# Changing a nanobody against a fungal GSKIP domain

The surface covered by this nanobody combined a helix, a hydrophobic turn between strands and an acidic loop. It belonged to a GSKIP domain-containing protein from the Hymenochaetaceae. All structures and changes in binding described here came from computation, not experiment.

Target sequence: MPSTSASPSSGSSSFFRTELEHALSEQLFGIAGYSMQSSATAHDASAAVTLLERVQIIITLTIRGYQVTGGPVPANENPEFEDLEALLQHYSPMYNTKRTELLVAKLSAESVSDSSW

Starting nanobody: QVQLQESGGGLVQPGGSLRLSCAASGLTDSIKIMGWFRQAPGKEREFVAMIVLGSGFTDYADSVKGRFTISRDNGKNTVYLQMDSLKPEDTAVYYCAAKFTRKMFLRQADRYDSWGQGTQVTVSS

Folding the sequences together gives this model.
Amino acid sequence: MPSTSASPSSGSSSFFRTELEHALSEQLFGIAGYSMQSSATAHDASAAVTLLERVQIIITLTIRGYQVTGGPVPANENPEFEDLEALLQHYSPMYNTKRTELLVAKLSAESVSDSSW
Amino acid sequence: QVQLQESGGGLVQPGGSLRLSCAASGLTDSIKIMGWFRQAPGKEREFVAMIVLGSGFTDYADSVKGRFTISRDNGKNTVYLQMDSLKPEDTAVYYCAAKFTRKMFLRQADRYDSWGQGTQVTVSS
Repeated sequence: MPSTSASPSSGSSSFFRTELEHALSEQLFGIAGYSMQSSATAHDASAAVTLLERVQIIITLTIRGYQVTGGPVPANENPEFEDLEALLQHYSPMYNTKRTELLVAKLSAESVSDSSW
Repeated sequence: QVQLQESGGGLVQPGGSLRLSCAASGLTDSIKIMGWFRQAPGKEREFVAMIVLGSGFTDYADSVKGRFTISRDNGKNTVYLQMDSLKPEDTAVYYCAAKFTRKMFLRQADRYDSWGQGTQVTVSS
């Protein structure tokens, strides 16, 4: 067993990176992929995200929320979002379509096994 | 659900110190983030400090940074607000709040799900 005496850090440079990566991992159904950028700080983290539209954007997470900060959109006019889902819904029509397709597939499967709706 | 109880408020001279406590009870495993807000007479409730319980990440309003410290007790469901170098402008009712989601906008009061009843802090000569 490793005997690392890592103290419970009080918001080191990993908080935003850990949060952003966790959020992106939950959205794999609705994006083509992502790559975490190595430049995370105590105040921000970023990832390159390839949308289902085959467009790459840069998503940055700070205390102000999730924001697109790079890609084929005006970087200085992009709103901040409280969660990644809201950001993806705003920028990616194919994300919205895929989310709906998965919901319908789930409801159809539940209808076959349980018709007490 | 989750109940929050503040304590530790009172009257103190400018430059003095107080330590506020917020004890959480009930379904405390649902709490992801705890924060302190304050409301002075005739003003809106404003953000003071927050702590993410899992990681320990903290954030402060600019007006209190360097003077106030938020912390938690490892052995209790309690968070604290150590308030040093108090000023008359710090006079307010201080509220503890809990947030049950990992959603951002961590400084916005309407994004917090459960609230205490508040404790009065008065800084006056």

Residues are numbered sequentially along each chain, not by an antibody scheme. The target's helix presented F15, F16 and E19, its turn ran through I63, and its acidic loop spanned E80 to D83. Each step was compared with the working design, the best so far, which was initially the starting nanobody.

## Step 1: K103R

The binder's K103, in CDR3, packed against the target's E82 and D83 and formed a salt bridge with D83. Arginine was predicted to be deleterious. It kept the bridge but lost the packing, suggesting that its broad guanidinium group fitted less well than lysine's compact tip.

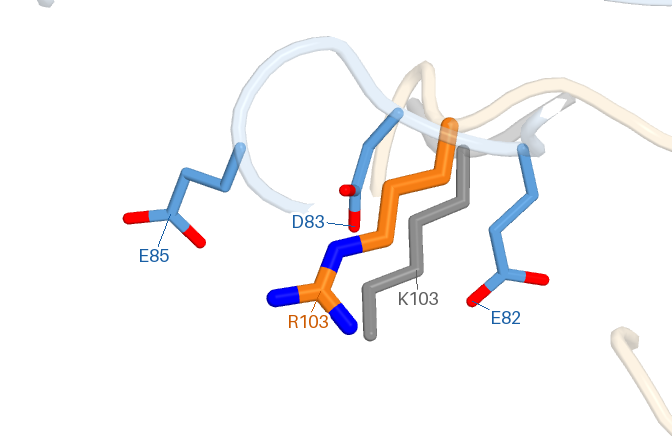
K103R beside target E82, D83 and E85, with the old side chain gray, the new one orange and target residues blue. Only one of the repeated predictions is pictured each time, with dashes for its possible hydrogen bonds; the discussion ignores those that don't recur across predictions.

## Step 2: F105L

F105, also in CDR3, lay against the target's R64, E80, F81 and E82. The predicted effect of leucine was strongly negative. The variant could not be placed reliably on the target, perhaps because a branched aliphatic group cannot replace a flat ring between these loops.

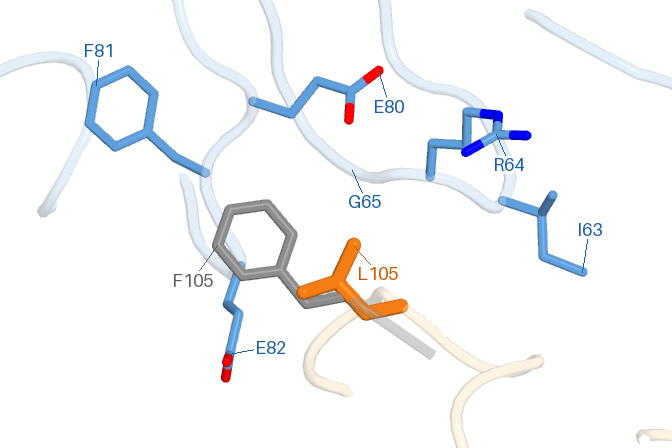
F105L with target I63 to G65 and E80 to E82.

## Step 3: F57D + R107G

In CDR2, F57 rested on the target's F15, F16 and I63, while CDR3's R107 only grazed I63. This pair scored far below the working design, and its binding mode was uncertain. A carboxylate on a hydrophobic patch is a plausible cause, though glycine may also have loosened CDR3.

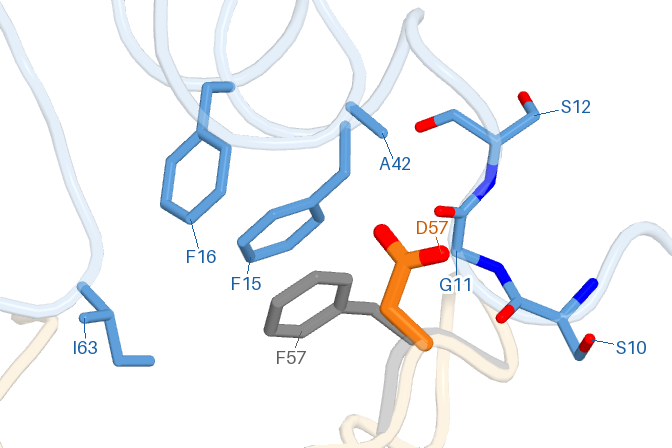
F57D laid onto the earlier design's pose, near target F15, F16 and I63.

## Step 4: K103R + M104H

Next to K103 and its salt bridge, the binder's M104 contacted the target's E19, L61, G65, Y66 and E82, and shared a backbone hydrogen bond with E82. The pair was predicted to destabilize the complex severely, leaving no dependable model. K103R alone had cost less, so the rigid, polar histidine probably substituted poorly for flexible methionine.

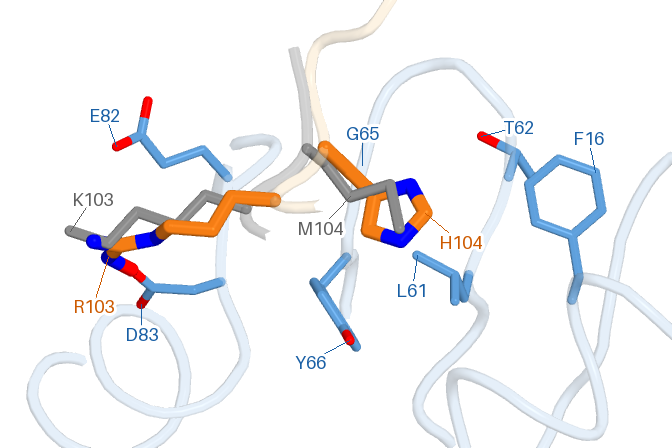
M104H and K103R among target L61, G65, Y66, E82 and D83.

## Step 5: S55R + L106Y

S55 in CDR2 brushed the target's F15, and L106 in CDR3 packed on I63. The predicted effect was negative. R55 reached the target's T18, but Y106 only skimmed I63. The binder's F57 and D59 also left I63, while M104 gained it and lost E19. Disturbed packing around the turn may explain the result, though either change could be responsible.

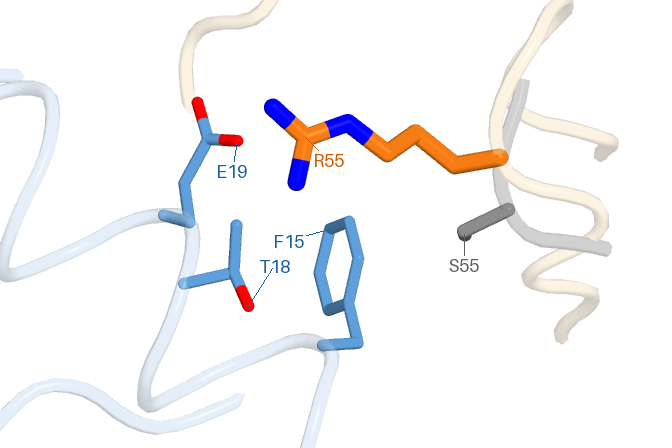
S55R near target F15, T18 and E19.

## Step 6: F57V + R102I

F57 covered the target's hydrophobic patch, and R102 in CDR3 formed a salt bridge with its E19. The variant scored well below the working design. No trustworthy arrangement emerged, and the loss of the ring, the charge or both could account for that.

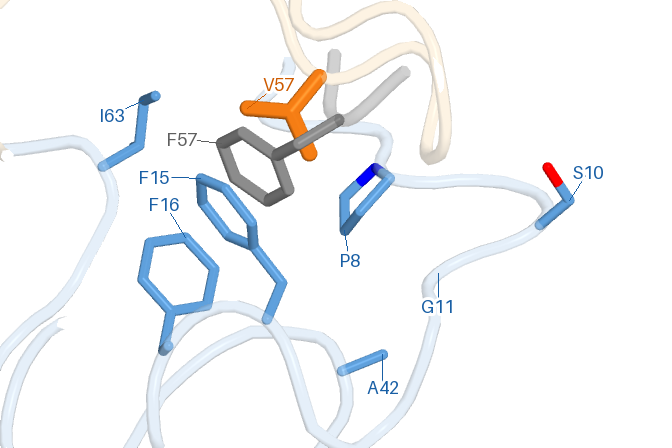
F57V near target F15, F16 and I63.

## Step 7: R111Y

The binder's R111, late in CDR3, formed a salt bridge with the target's E82. Tyrosine was predicted to be highly deleterious. Even the position of the nanobody became uncertain, suggesting that an uncharged ring could not replace this anchor on the acidic loop.

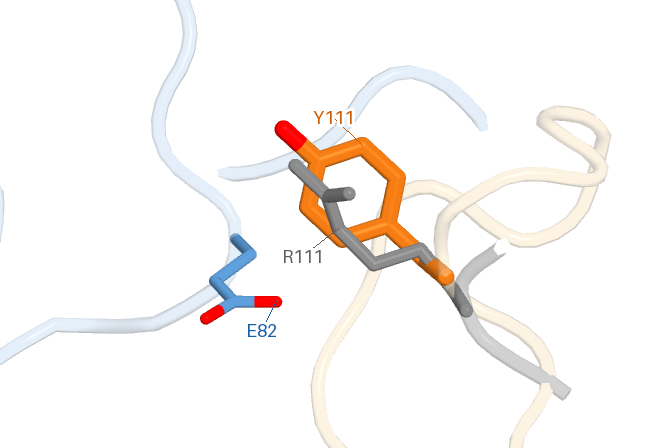
R111Y beside target E82.

## Step 8: S55T + F57L

Within CDR2, S55 lightly met the target's F15, while F57 lay across F15, F16 and I63. The predicted effect was sharply negative, with no convincing docked structure. Leucine may have covered the target's phenylalanines poorly, although threonine's share was not isolated.

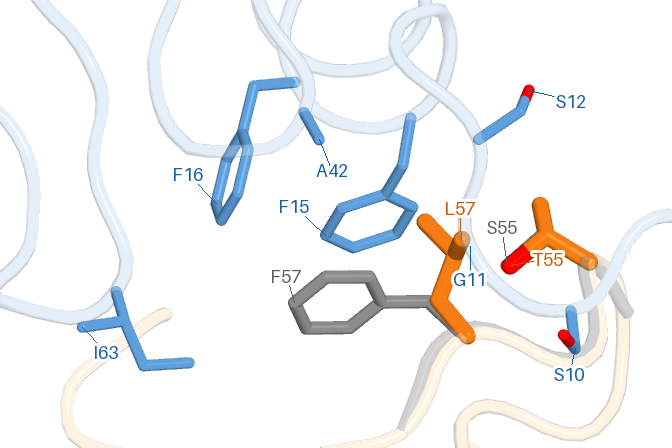
F57L and S55T laid onto the earlier design's pose, near target F15, F16 and I63.

## Step 9: S55N

Here S55, at the edge of the target's F15, was changed alone. Asparagine was predicted to destabilize the complex. It remained just as peripheral, but the binder's F57 lost the target's I63 and M104 lost E19. A larger residue here may have disturbed the neighboring packing.

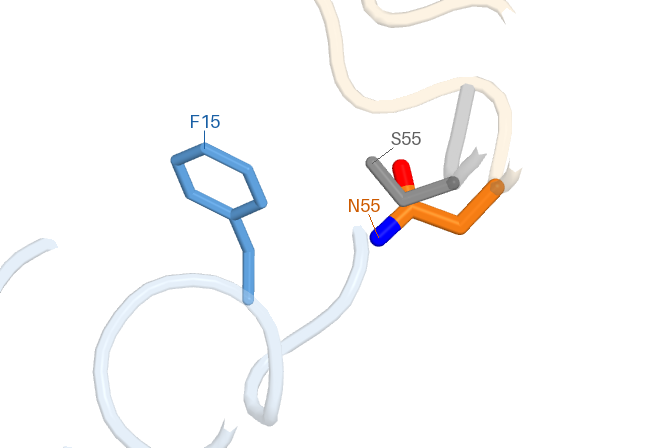
S55N beside target F15.

## Step 10: D29S + K32Y

Neither D29 nor K32, both in CDR1, had a persistent contact with the target. The pair was predicted to be beneficial and became the working design. Y32 hydrogen-bonded to the target's E19, while S29 stayed out of contact. The binder's R102 also gained packing on H22, and R111 on E82. Tyrosine's reach to the helix offers a likely explanation, but D29S may have contributed.

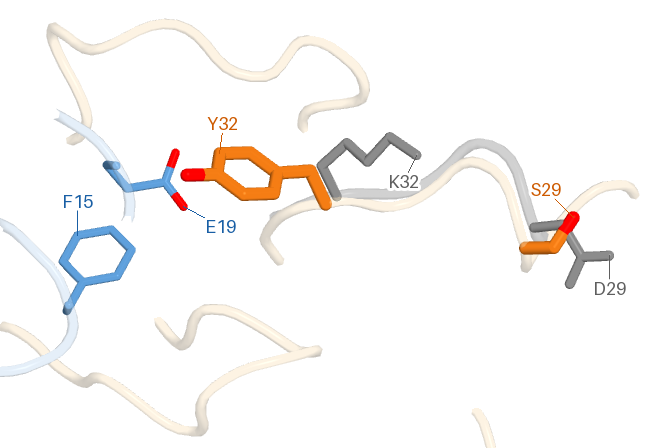
K32Y and D29S with target F15 and E19.

## Step 11: R102V

R102 now packed on the target's E19 and H22, with a salt bridge to the former and a hydrogen bond to the latter. Valine scored below the working design. It made no lasting target contact, presumably being too short and nonpolar to engage this face of the helix.

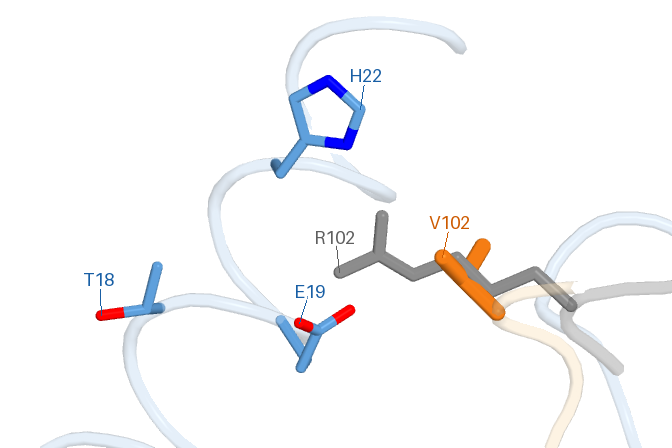
R102V facing target T18, E19 and H22.

## Step 12: F57W + F105A

In the working design, F57 touched the target's F15 and F16, and F105 touched R64, G65 and E80 to E82. The pair was predicted to destabilize the complex greatly. The nanobody shifted, with W57 adding the target's G11 and I63 and a hydrogen bond to the A42 backbone, while A105 retained only E82. Losing the ring at 105 probably mattered, as in step 2, but tryptophan's own effect remained unknown.

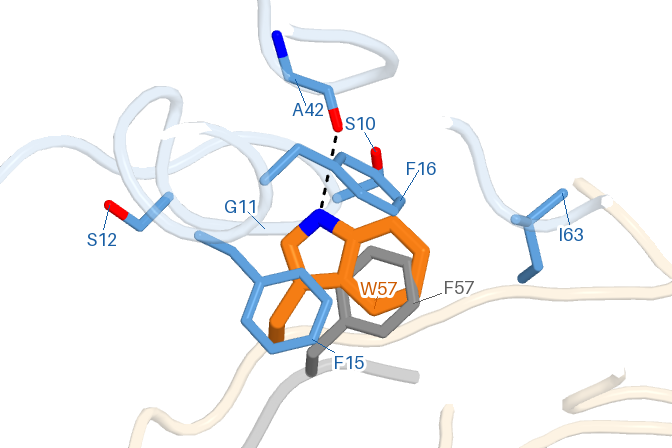
F57W among target G11, F15, F16, A42 and I63.

## Step 13: V52W + F57R

CDR2's V52 packed on the target's F15, and F57 on both F15 and F16. The predicted effect was strongly negative, and the complex could not be modelled with confidence. Tryptophan may have crowded the site, and charged arginine was probably ill suited to the hydrophobic patch.

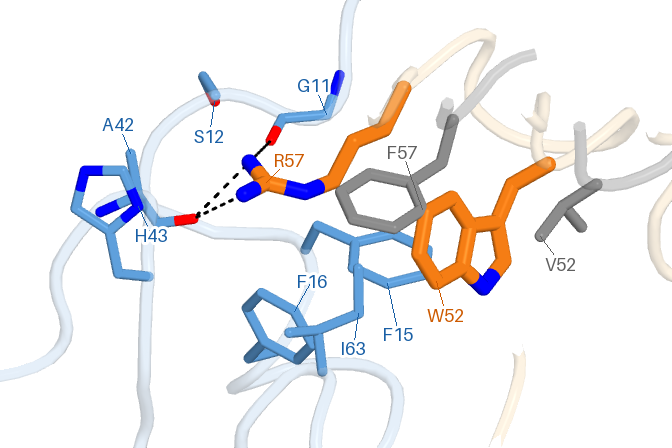
F57R and V52W near target F15, F16 and I63.

## Step 14: F105Y

The ring of F105 spanned the target's turn and acidic loop. Tyrosine was predicted to be neutral and was not carried forward. It packed on the target's F81 and E82 and hydrogen-bonded to the backbone of E80 and E82, but lost R64 and G65. Preserving the ring apparently sufficed, with new polar bonds perhaps offsetting lost packing.

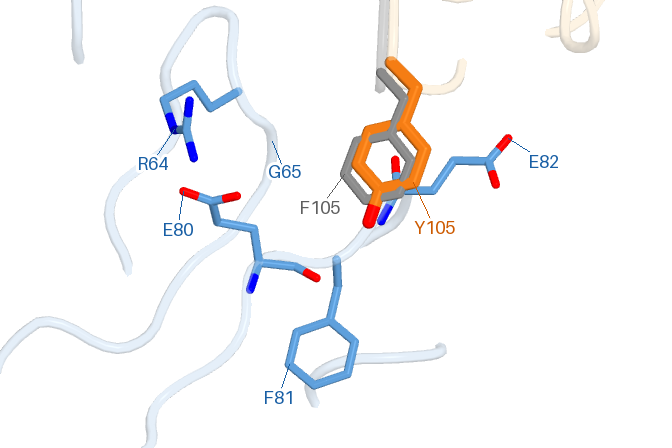
F105Y with target R64, G65 and E80 to E82.

## Step 15: S55D + K103P

S55 bordered the target's F15, while K103 lay along E82 and D83 and paired with the D83 charge. The variant scored far below the working design and had no well-defined placement. Proline removed a positive charge and constrained the backbone, while aspartate added a negative charge near a hydrophobic surface. Either could have been costly.

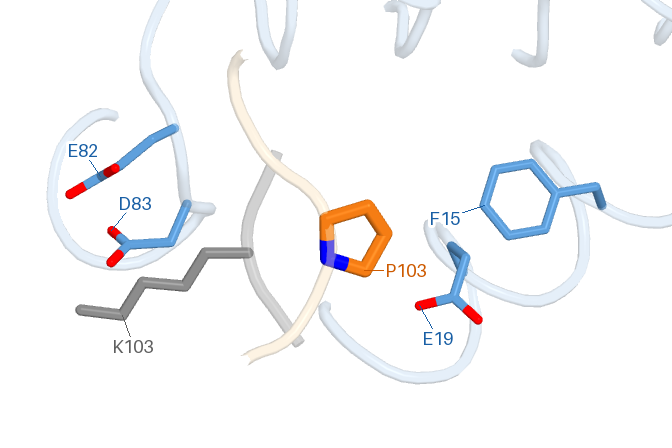
K103P laid onto the earlier design's pose, with target F15, E19, E82 and D83.

## Step 16: I33A

I33 in CDR1 had no regular contact with the target. Alanine was predicted to stabilize the complex and was kept. It made no contact either, but the binder's K103 gained a salt bridge with the target's E82. A smaller side chain may have let CDR3 settle differently, although the contacts do not establish this.

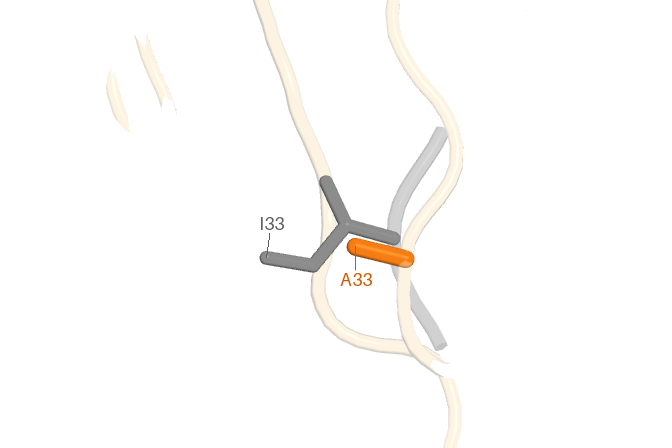
I33A, with no target residue close enough to be drawn.

## The final design

The best design carried D29S + K32Y + I33A, all in CDR1. It scored far above the starting nanobody, and its interface was predicted with confidence.

Final nanobody: QVQLQESGGGLVQPGGSLRLSCAASGLTSSIYAMGWFRQAPGKEREFVAMIVLGSGFTDYADSVKGRFTISRDNGKNTVYLQMDSLKPEDTAVYYCAAKFTRKMFLRQADRYDSWGQGTQVTVSS

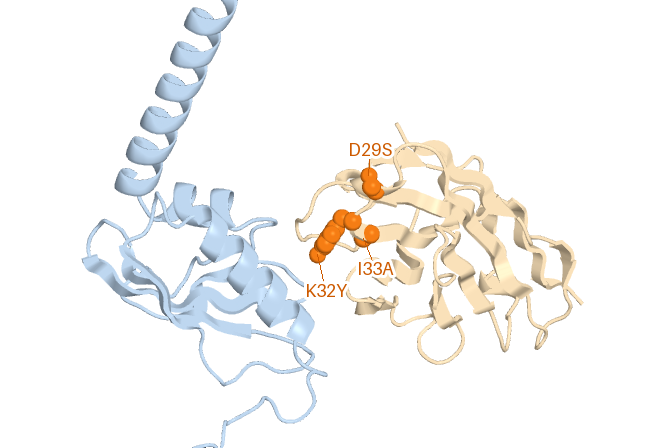
The final complex, with the target pale blue, the binder pale orange and side chains that differ from the start as orange spheres.

## What the target wants from a binder

At the target's acidic loop, the predictions favored positive charge: lysine over arginine at binder position 103, and arginine at 111. They favored phenylalanine or tyrosine at 105, beside the flexible, hydrophobic M104. Facing the target's E19, they favored long hydrogen-bond donors, namely R102 and probably Y32.

On the target's F15, F16 and I63, the best model retained the binder's V52, F57, D59 and L106. Every variant replacing F57 scored far lower, though each carried a second change. The predictions argued against enlarging S55, losing the ring at 105 or removing the CDR3 charges that met the target. They favored keeping this core intact and adjusting CDR1, where even a smaller residue with no target contact was predicted to improve binding.